# Shaping a Nanobody Interface with an ESAT-6-like Protein

The target was an ESAT-6-like protein from Oscillospiraceae.

Target sequence: MAQYSVTFQQIKSAMDTLNQLAGDFKNAVNNLESTEGQLCSMWEGEAKDTFDKAFKQDKVQMDNFYNAIIAYVHALEQILTKYQTTEAANTEIASTRNYQ

Starting nanobody, numbered sequentially along the chain: QVQLVETGGGLVQAGGSLRLSCATSGFTVSKATAGWYRQAPGKERELVASIIRQGNTLYADSVKGRFTISRDNAKNTISLEMNSLKPDDTAVYYCNIYSSDRPVYENWGQGTQVTVSS

The two are predicted to dock like this:
């Protein structure tokens, strides 16, 4: 009984932390992109163009990682919701499970 | 009791646009994770767009850049703006809501049919 409440609270706390870290990561990526833009405004030539191209490719990977974090948060919220609704259904006398 | 009603589907030419709406009652969408799903005949239901409670969004690769999910807290609705529609987007579209803050029974609505003609 207390074991169930602690597990749910631990998963929810982890999800809330993941939400916060996702926001922090997005902000850091935005700041990095802004700083890269400022840096590239300071010089001209092929070296600058090569650097900028490589950065934009790396930005794609940063965006992919951010999207993976958001997918995890979505999945965790589904899991926690189903855990709650399963417990509510078990408290009610729900006959559907008895007819398998 | 949480209820979900999908509207806005219809028949549209390829390249066209539609805006789907998910009206919710018995629940506040501002603190929920919501998703739009679609199911074509003979296929499994798949997630096409998600908005988490912080407001961040996620899209399936097949719709990225063409679909936009949004949340209107004042109207208590979740919307899917669909642009540059393709015949492969033809499906019944469903919304659903998830929240870890309180019990919310998973409840699939009737969905809304989107048909994209070539």
């Amino acid at each position: 009984m207390a074991q169930y409440s602690v597990t749910f609270q631990q998963i929810k706390s982890a999800m809330d932390t993941l939400n916060q870290l996702a926001g922090d990561f997005k902000n850091a990526v935005n700041n990095l992109e802004s700083t890269e833009g400022q840096l590239c405004s300071m010089w001209e030539g092929e070296a600058k163009d090569t650097f900028d191209k490589a950065f934009k490719q790396d930005k794609v990977q940063m965006d992919n990682f951010y999207n993976a974090i958001i997918a995890y948060v979505h999945a965790l919220e589904q899991i926690l919701t189903k855990y709650q609704t399963t417990e509510a259904a078990n408290t009610e006398i729900a006959s559907t499970r008895n007819y398998q | 009791q949480v209820q979900l009603v999908e509207t806005g589907g219809g028949l549209v030419q390829a390249g066209g646009s539609l805006r789907l709406s998910c009206a919710t009652s018995g629940f506040t969408v501002s603190k929920a994770t919501a998703g739009w799903y679609r199911q074509a005949p003979g296929k499994e239901r798949e997630l096409v767009a998600s908005i988490i409670r912080q407001g961040n969004t996620l899209y399936a690769d097949s719709v990225k850049g063409r679909f936009t999910i949004s949340r209107d807290n004042a109207k208590n609705t979740i919307s899917l703006e669909m642009n540059s529609l393709k015949p492969d987007d033809t499906a019944v579209y469903y919304c659903n809501i998830y929240s870890s803050d309180r019990p919310v029974y998973e409840n699939w609505g009737q969905g809304t049919q989107v048909t994209v003609s070539s």

All structures and binding outcomes described here came from prediction, and none was measured.

## The CDR loops against the target helices

In trial 1, introducing S99H/D101F into CDR3 greatly weakened predicted binding. The backbone of binder Ser99 had hydrogen-bonded to target Thr81, and binder Asp101 had formed a salt bridge with target Lys12. The variant could not be placed reliably on the target. Loss of the charge pair or the bulk of the new rings may have been responsible.

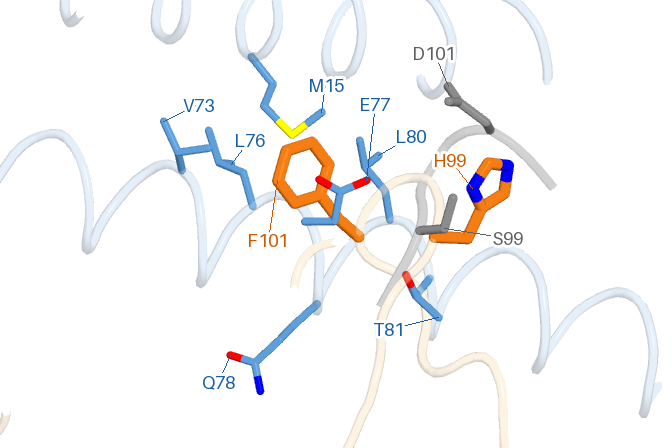
S99H/D101F overlaid on the parent pose near target Met15, Glu77, Leu80 and Thr81, with old side chains gray, new ones orange and target residues blue. The close-ups each come from a single predicted structure, whose polar contacts are dashed; only those that persist from model to model count as bonds in the text.

Once Q54L/L58E was made in trial 2, the modelled interaction was severely undermined. In CDR2, Gln54 had rested against target Asn19, and Leu58 against target Asn67, Ile70 and Ala71. No dependable complex emerged. A carboxylate would plausibly be costly to bury against isoleucine and alanine, although neither mutation was tested alone.

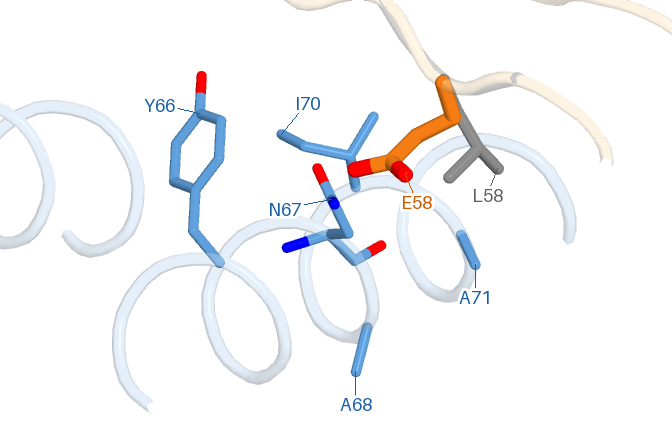
L58E overlaid on the parent pose beside target Asn67, Ile70 and Ala71.

When it came to T33K/S99H in trial 3, predicted binding got far worse, and the binder's placement was uncertain. CDR1 Thr33 had fitted against target His74 and Glu77, hydrogen-bonding to the latter. Lysine might have been too long for this space despite its complementary charge, or S99H might have disturbed the backbone bond to target Thr81.

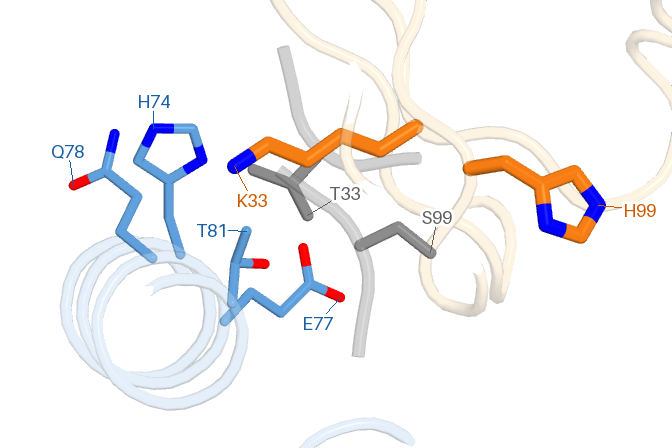
T33K/S99H with target His74, Glu77, Gln78 and Thr81.

## The rim at target Lys82 and Asn19

With E106H introduced in trial 4, computed binding stayed about the same. CDR3 Glu106 had only grazed target Lys82, and histidine similarly grazed target Thr81, while binder Tyr98 lost its packing against that threonine. One marginal contact had replaced another, and the mutation was not retained.

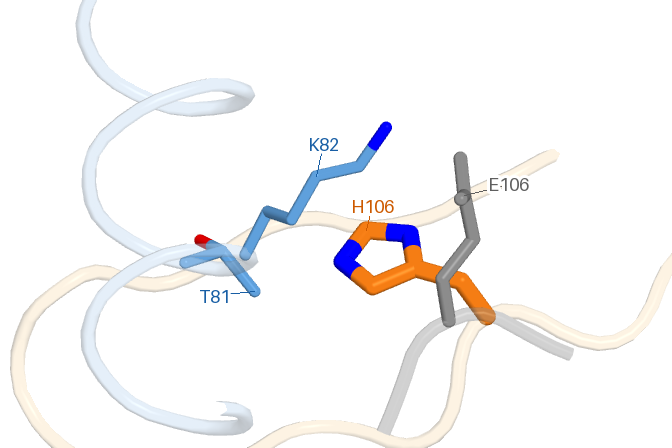
E106H beside target Thr81 and Lys82.

Once E106I was made in trial 5, the predicted interaction was weakened and its geometry became unclear. The faint original contact with target Lys82 did not explain this. Since histidine had been tolerated, the position may have preferred a polar residue to a branched, hydrophobic one.

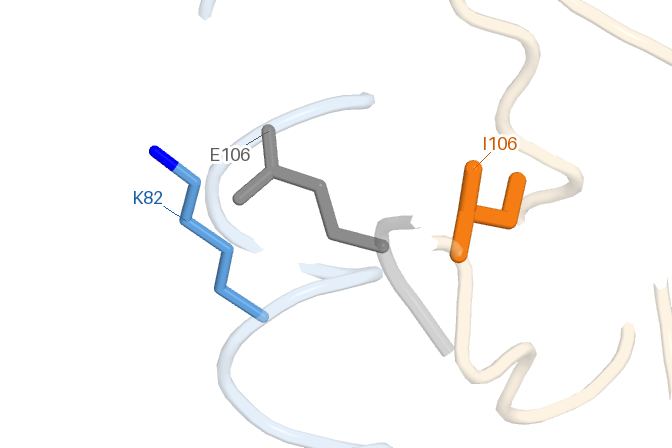
E106I overlaid on the parent pose near target Lys82.

As for Q54R in trial 6, predicted binding stayed where it was. Arginine preserved glutamine's packing against target Asn19 and added hydrogen bonds to that residue's backbone and to target Gln20. Such bonds compete with water, which may explain why they brought no net benefit. The parent sequence was kept.

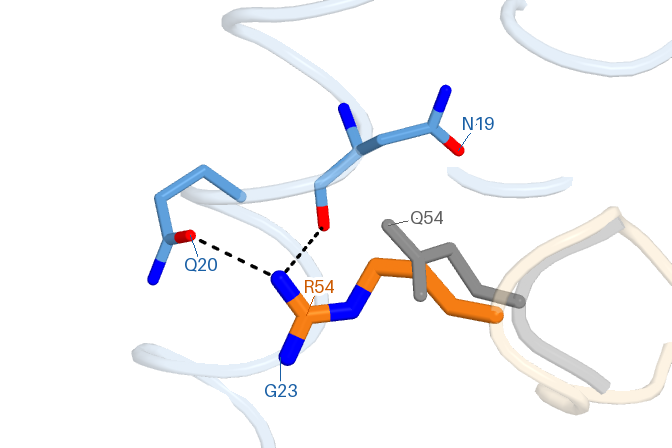
Q54R with target Asn19, Gln20 and Gly23.

## CDR2 at target Tyr66 and His74

Introducing S50H/N56W in trial 7 sharply reduced expected binding. Binder Ser50 had packed against and hydrogen-bonded to target His74, while binder Asn56 had lain against target Tyr66 and Ile70, hydrogen-bonding to the tyrosine. With rings replacing these small polar groups, no convincing arrangement was found, perhaps because of crowding or lost hydrogen bonds.

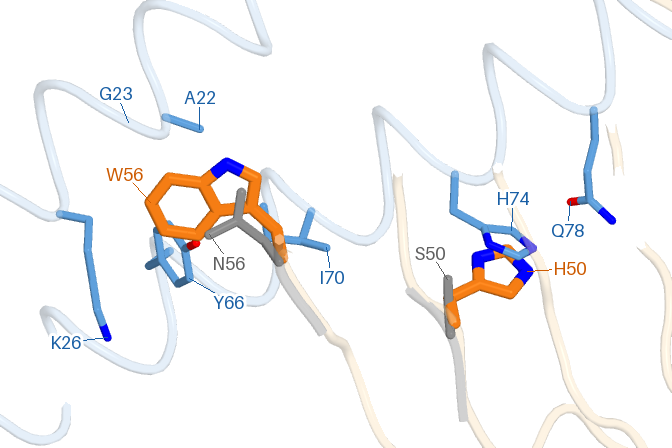
S50H/N56W overlaid on the parent pose near target Tyr66, Ile70 and His74.

Once N56L was made in trial 8, the modelled interaction was greatly undermined, leaving no well-defined complex. Leucine is close to asparagine in size but cannot reproduce its hydrogen bond to target Tyr66. This single mutation suggested that the site needed polarity, even beside the hydrophobic target Ile70.

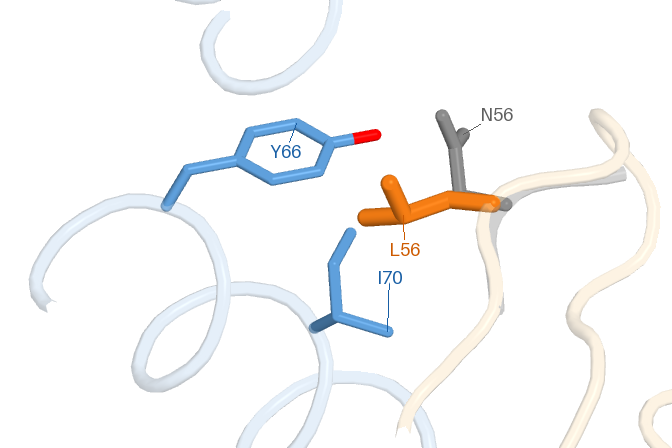
N56L overlaid on the parent pose beside target Tyr66 and Ile70.

## Along the helix bearing target Glu77

For R53Q/S100T in trial 9, predicted binding got far worse. Binder Arg53 had sat near the like charge of target Lys12. Binder Ser100 had hydrogen-bonded to target Lys12 and Glu77 through its side chain, and to target Glu77 and Gln84 through its backbone. Any relief of repulsion was apparently insufficient, but without a trustworthy structure the cause remained unresolved.

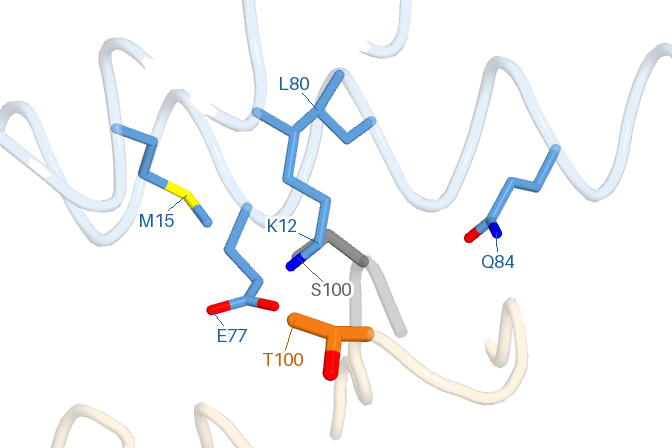
S100T overlaid on the parent pose near target Lys12, Glu77, Leu80 and Gln84.

When A34S/Y105A was introduced in trial 10, predicted binding improved, and the variant became the parent sequence. Binder residue 34, in CDR1, only brushed target His74 before and after. In CDR3, alanine gave up most of Tyr105's contact with target Thr85, and Ser100 lost its backbone bond to target Gln84. These contacts did not explain the gain, and neither mutation could be credited alone.

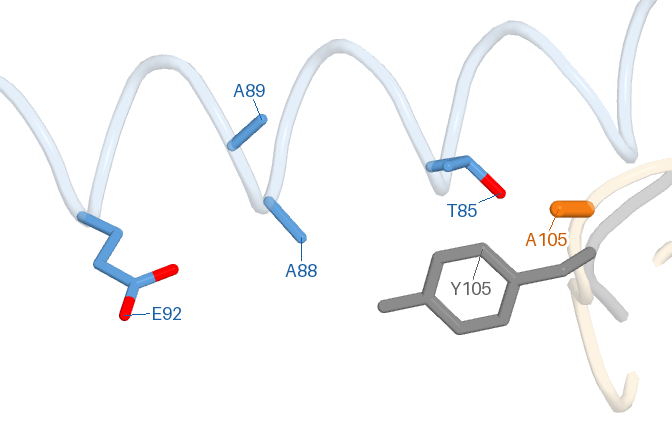
Y105A with target Thr85, Ala88, Ala89 and Glu92.

Once T33G was made in trial 11, the computed interaction was severely weakened, with no reliable placement. Glycine removed the side chain that had touched target His74 and hydrogen-bonded to target Glu77, and it may also have loosened CDR1. Binder Thr33 therefore appeared to be an anchor.

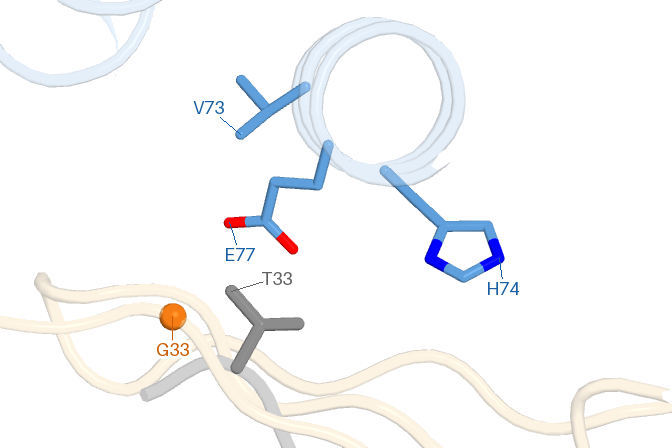
T33G beside target Val73, His74 and Glu77.

## CDR2 and CDR3 across the neighbouring helices

In the case of I52T/N56D in trial 12, expected binding got much worse. Binder Ile52 had rested on target Ile70 and Val73, while binder Asn56 had contacted target Ala22, Tyr66 and Ile70, hydrogen-bonding to the tyrosine. The new contacts could not be established. Partly burying aspartate's charge was a plausible penalty, although the trial did not isolate it.

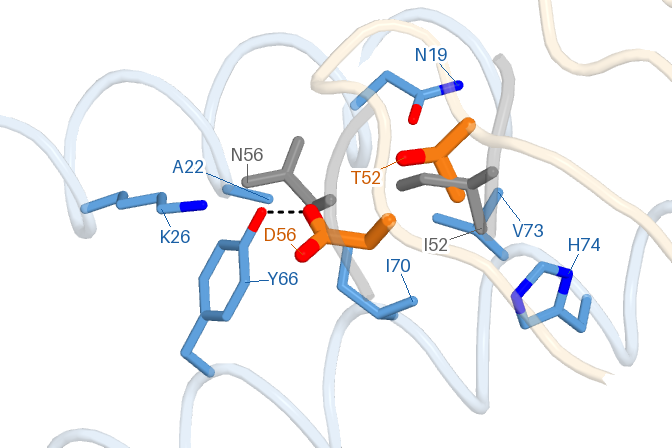
I52T/N56D with target Asn19, Ala22, Tyr66, Ile70 and Val73.

When S100T was introduced alone in trial 13, predicted binding improved, and the mutation was carried forward. Serine's side-chain hydrogen bonds gave way to broader packing against target Phe8, Lys12 and Gln84, alongside the existing contact with target Leu80. The backbone kept its bond to target Glu77 and regained that to target Gln84, while binder Glu106 gained a hydrogen bond to target Gln78. Threonine's extra methyl group probably filled space between the helices. The loss in trial 9 may thus have reflected R53Q or the earlier sequence background.

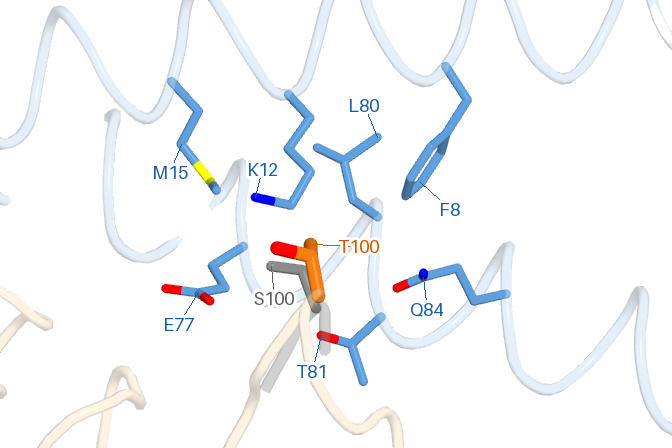
S100T among target Phe8, Lys12, Glu77, Leu80 and Gln84.

Once I52T/L58Y was made in trial 14, the modelled interaction was greatly strengthened, and both mutations entered the parent sequence. Binder Thr52 gave up isoleucine's contacts with target Ile70 and His74, kept target Val73 and hydrogen-bonded to target Asn19. Binder Tyr58 covered target Asn67, Ile70 and Ala71, as leucine had. Binder Asn56 also gained hydrogen bonds to target Asn19, and the backbone of binder Thr57 bonded to target Tyr66. The pair seemed to settle CDR2 into a richer polar network. Because I52T was accommodated here, N56D became the likelier cause of the loss in trial 12.

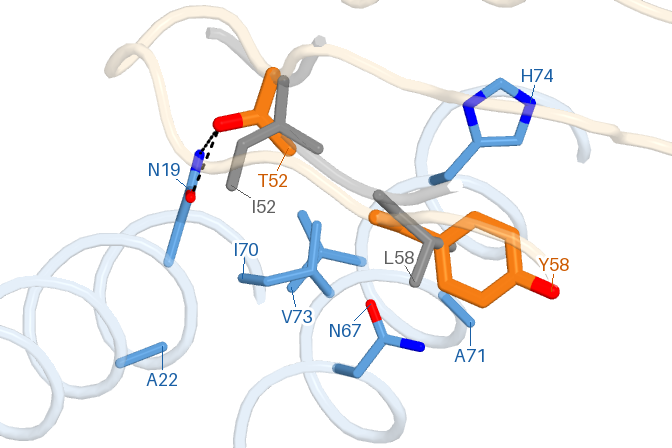
I52T/L58Y with target Asn19, Asn67, Ile70, Ala71 and Val73.

When it came to G35L/N56K in trial 15, predicted binding got far worse, and no credible complex formed. CDR1 Gly35 had scarcely reached target His74, whereas binder Asn56 had linked target Asn19 and Tyr66 through hydrogen bonds. Lysine probably could not replace that compact amide, although the added leucine might also have caused crowding.

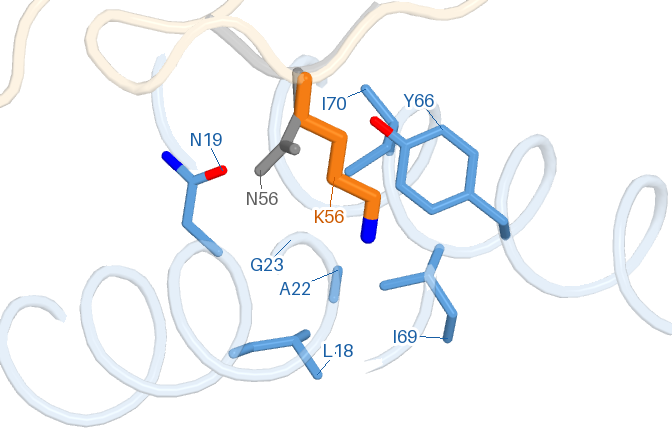
N56K overlaid on the parent pose near target Asn19, Ala22, Tyr66 and Ile70.

Introducing S99Y in trial 16 weakened computed binding. Binder residue 99 lost its backbone bond to target Thr81 and merely skimmed that residue and target Gln84. Binder Thr100 lost its hydrogen bonds to target Glu77, and binder Thr52 its packing against target Val73. The large ring probably shifted CDR3. New contacts from binder Tyr37 to target Gln78, and from binder Pro103 to target Thr85 and Ala88, apparently did not compensate.

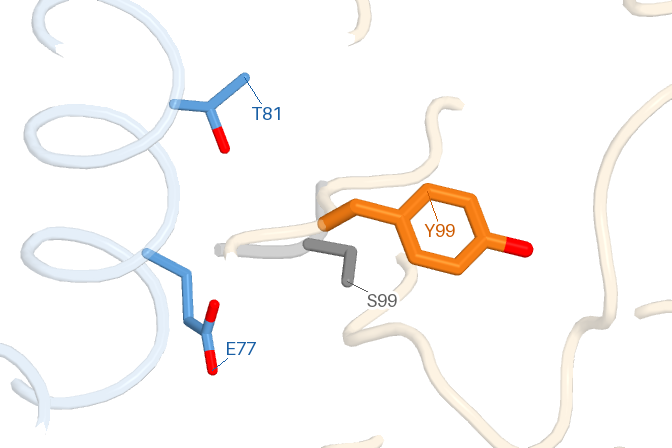
S99Y beside target Glu77 and Thr81.

## The interface as a whole

The best design came from trial 14. It carried A34S/I52T/L58Y/S100T/Y105A and was predicted to bind far better than the starting nanobody.

Final sequence: QVQLVETGGGLVQAGGSLRLSCATSGFTVSKATSGWYRQAPGKERELVASITRQGNTYYADSVKGRFTISRDNAKNTISLEMNSLKPDDTAVYYCNIYSTDRPVAENWGQGTQVTVSS

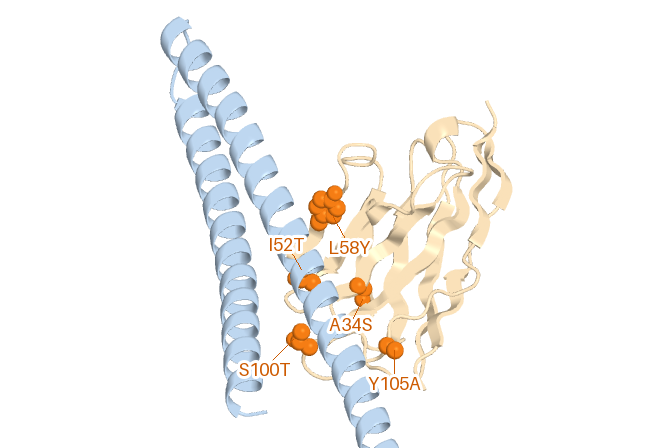
The final complex, with the target pale blue, the binder pale orange and side chains that differ from the start as orange spheres.

Around target His74, Glu77 and Thr81, the predictions favored small hydroxyl-bearing binder residues: Thr33, Ser50, Ser99 and Thr100. Binder Tyr37, Leu47 and Tyr98 supported the same helix, though they were never varied. Between target Asn19 and Tyr66, the favored binder offered compact polar groups, Thr52 and Asn56, with Tyr58 covering the patch around target Ile70. It also had salt bridges from Asp101 to target Lys12, from Arg53 to target Asp16 and Glu77, and from Glu106 to target Lys82.

Binder positions 54 and 106 each accepted a polar replacement without predicted gain. The predictions disfavored glycine at binder position 33, tyrosine at 99, isoleucine at 106 and every variant that replaced Asn56. Overall, they favored closely fitted hydrogen-bonding groups at the centre of the interface over large increases in bulk or new charges there.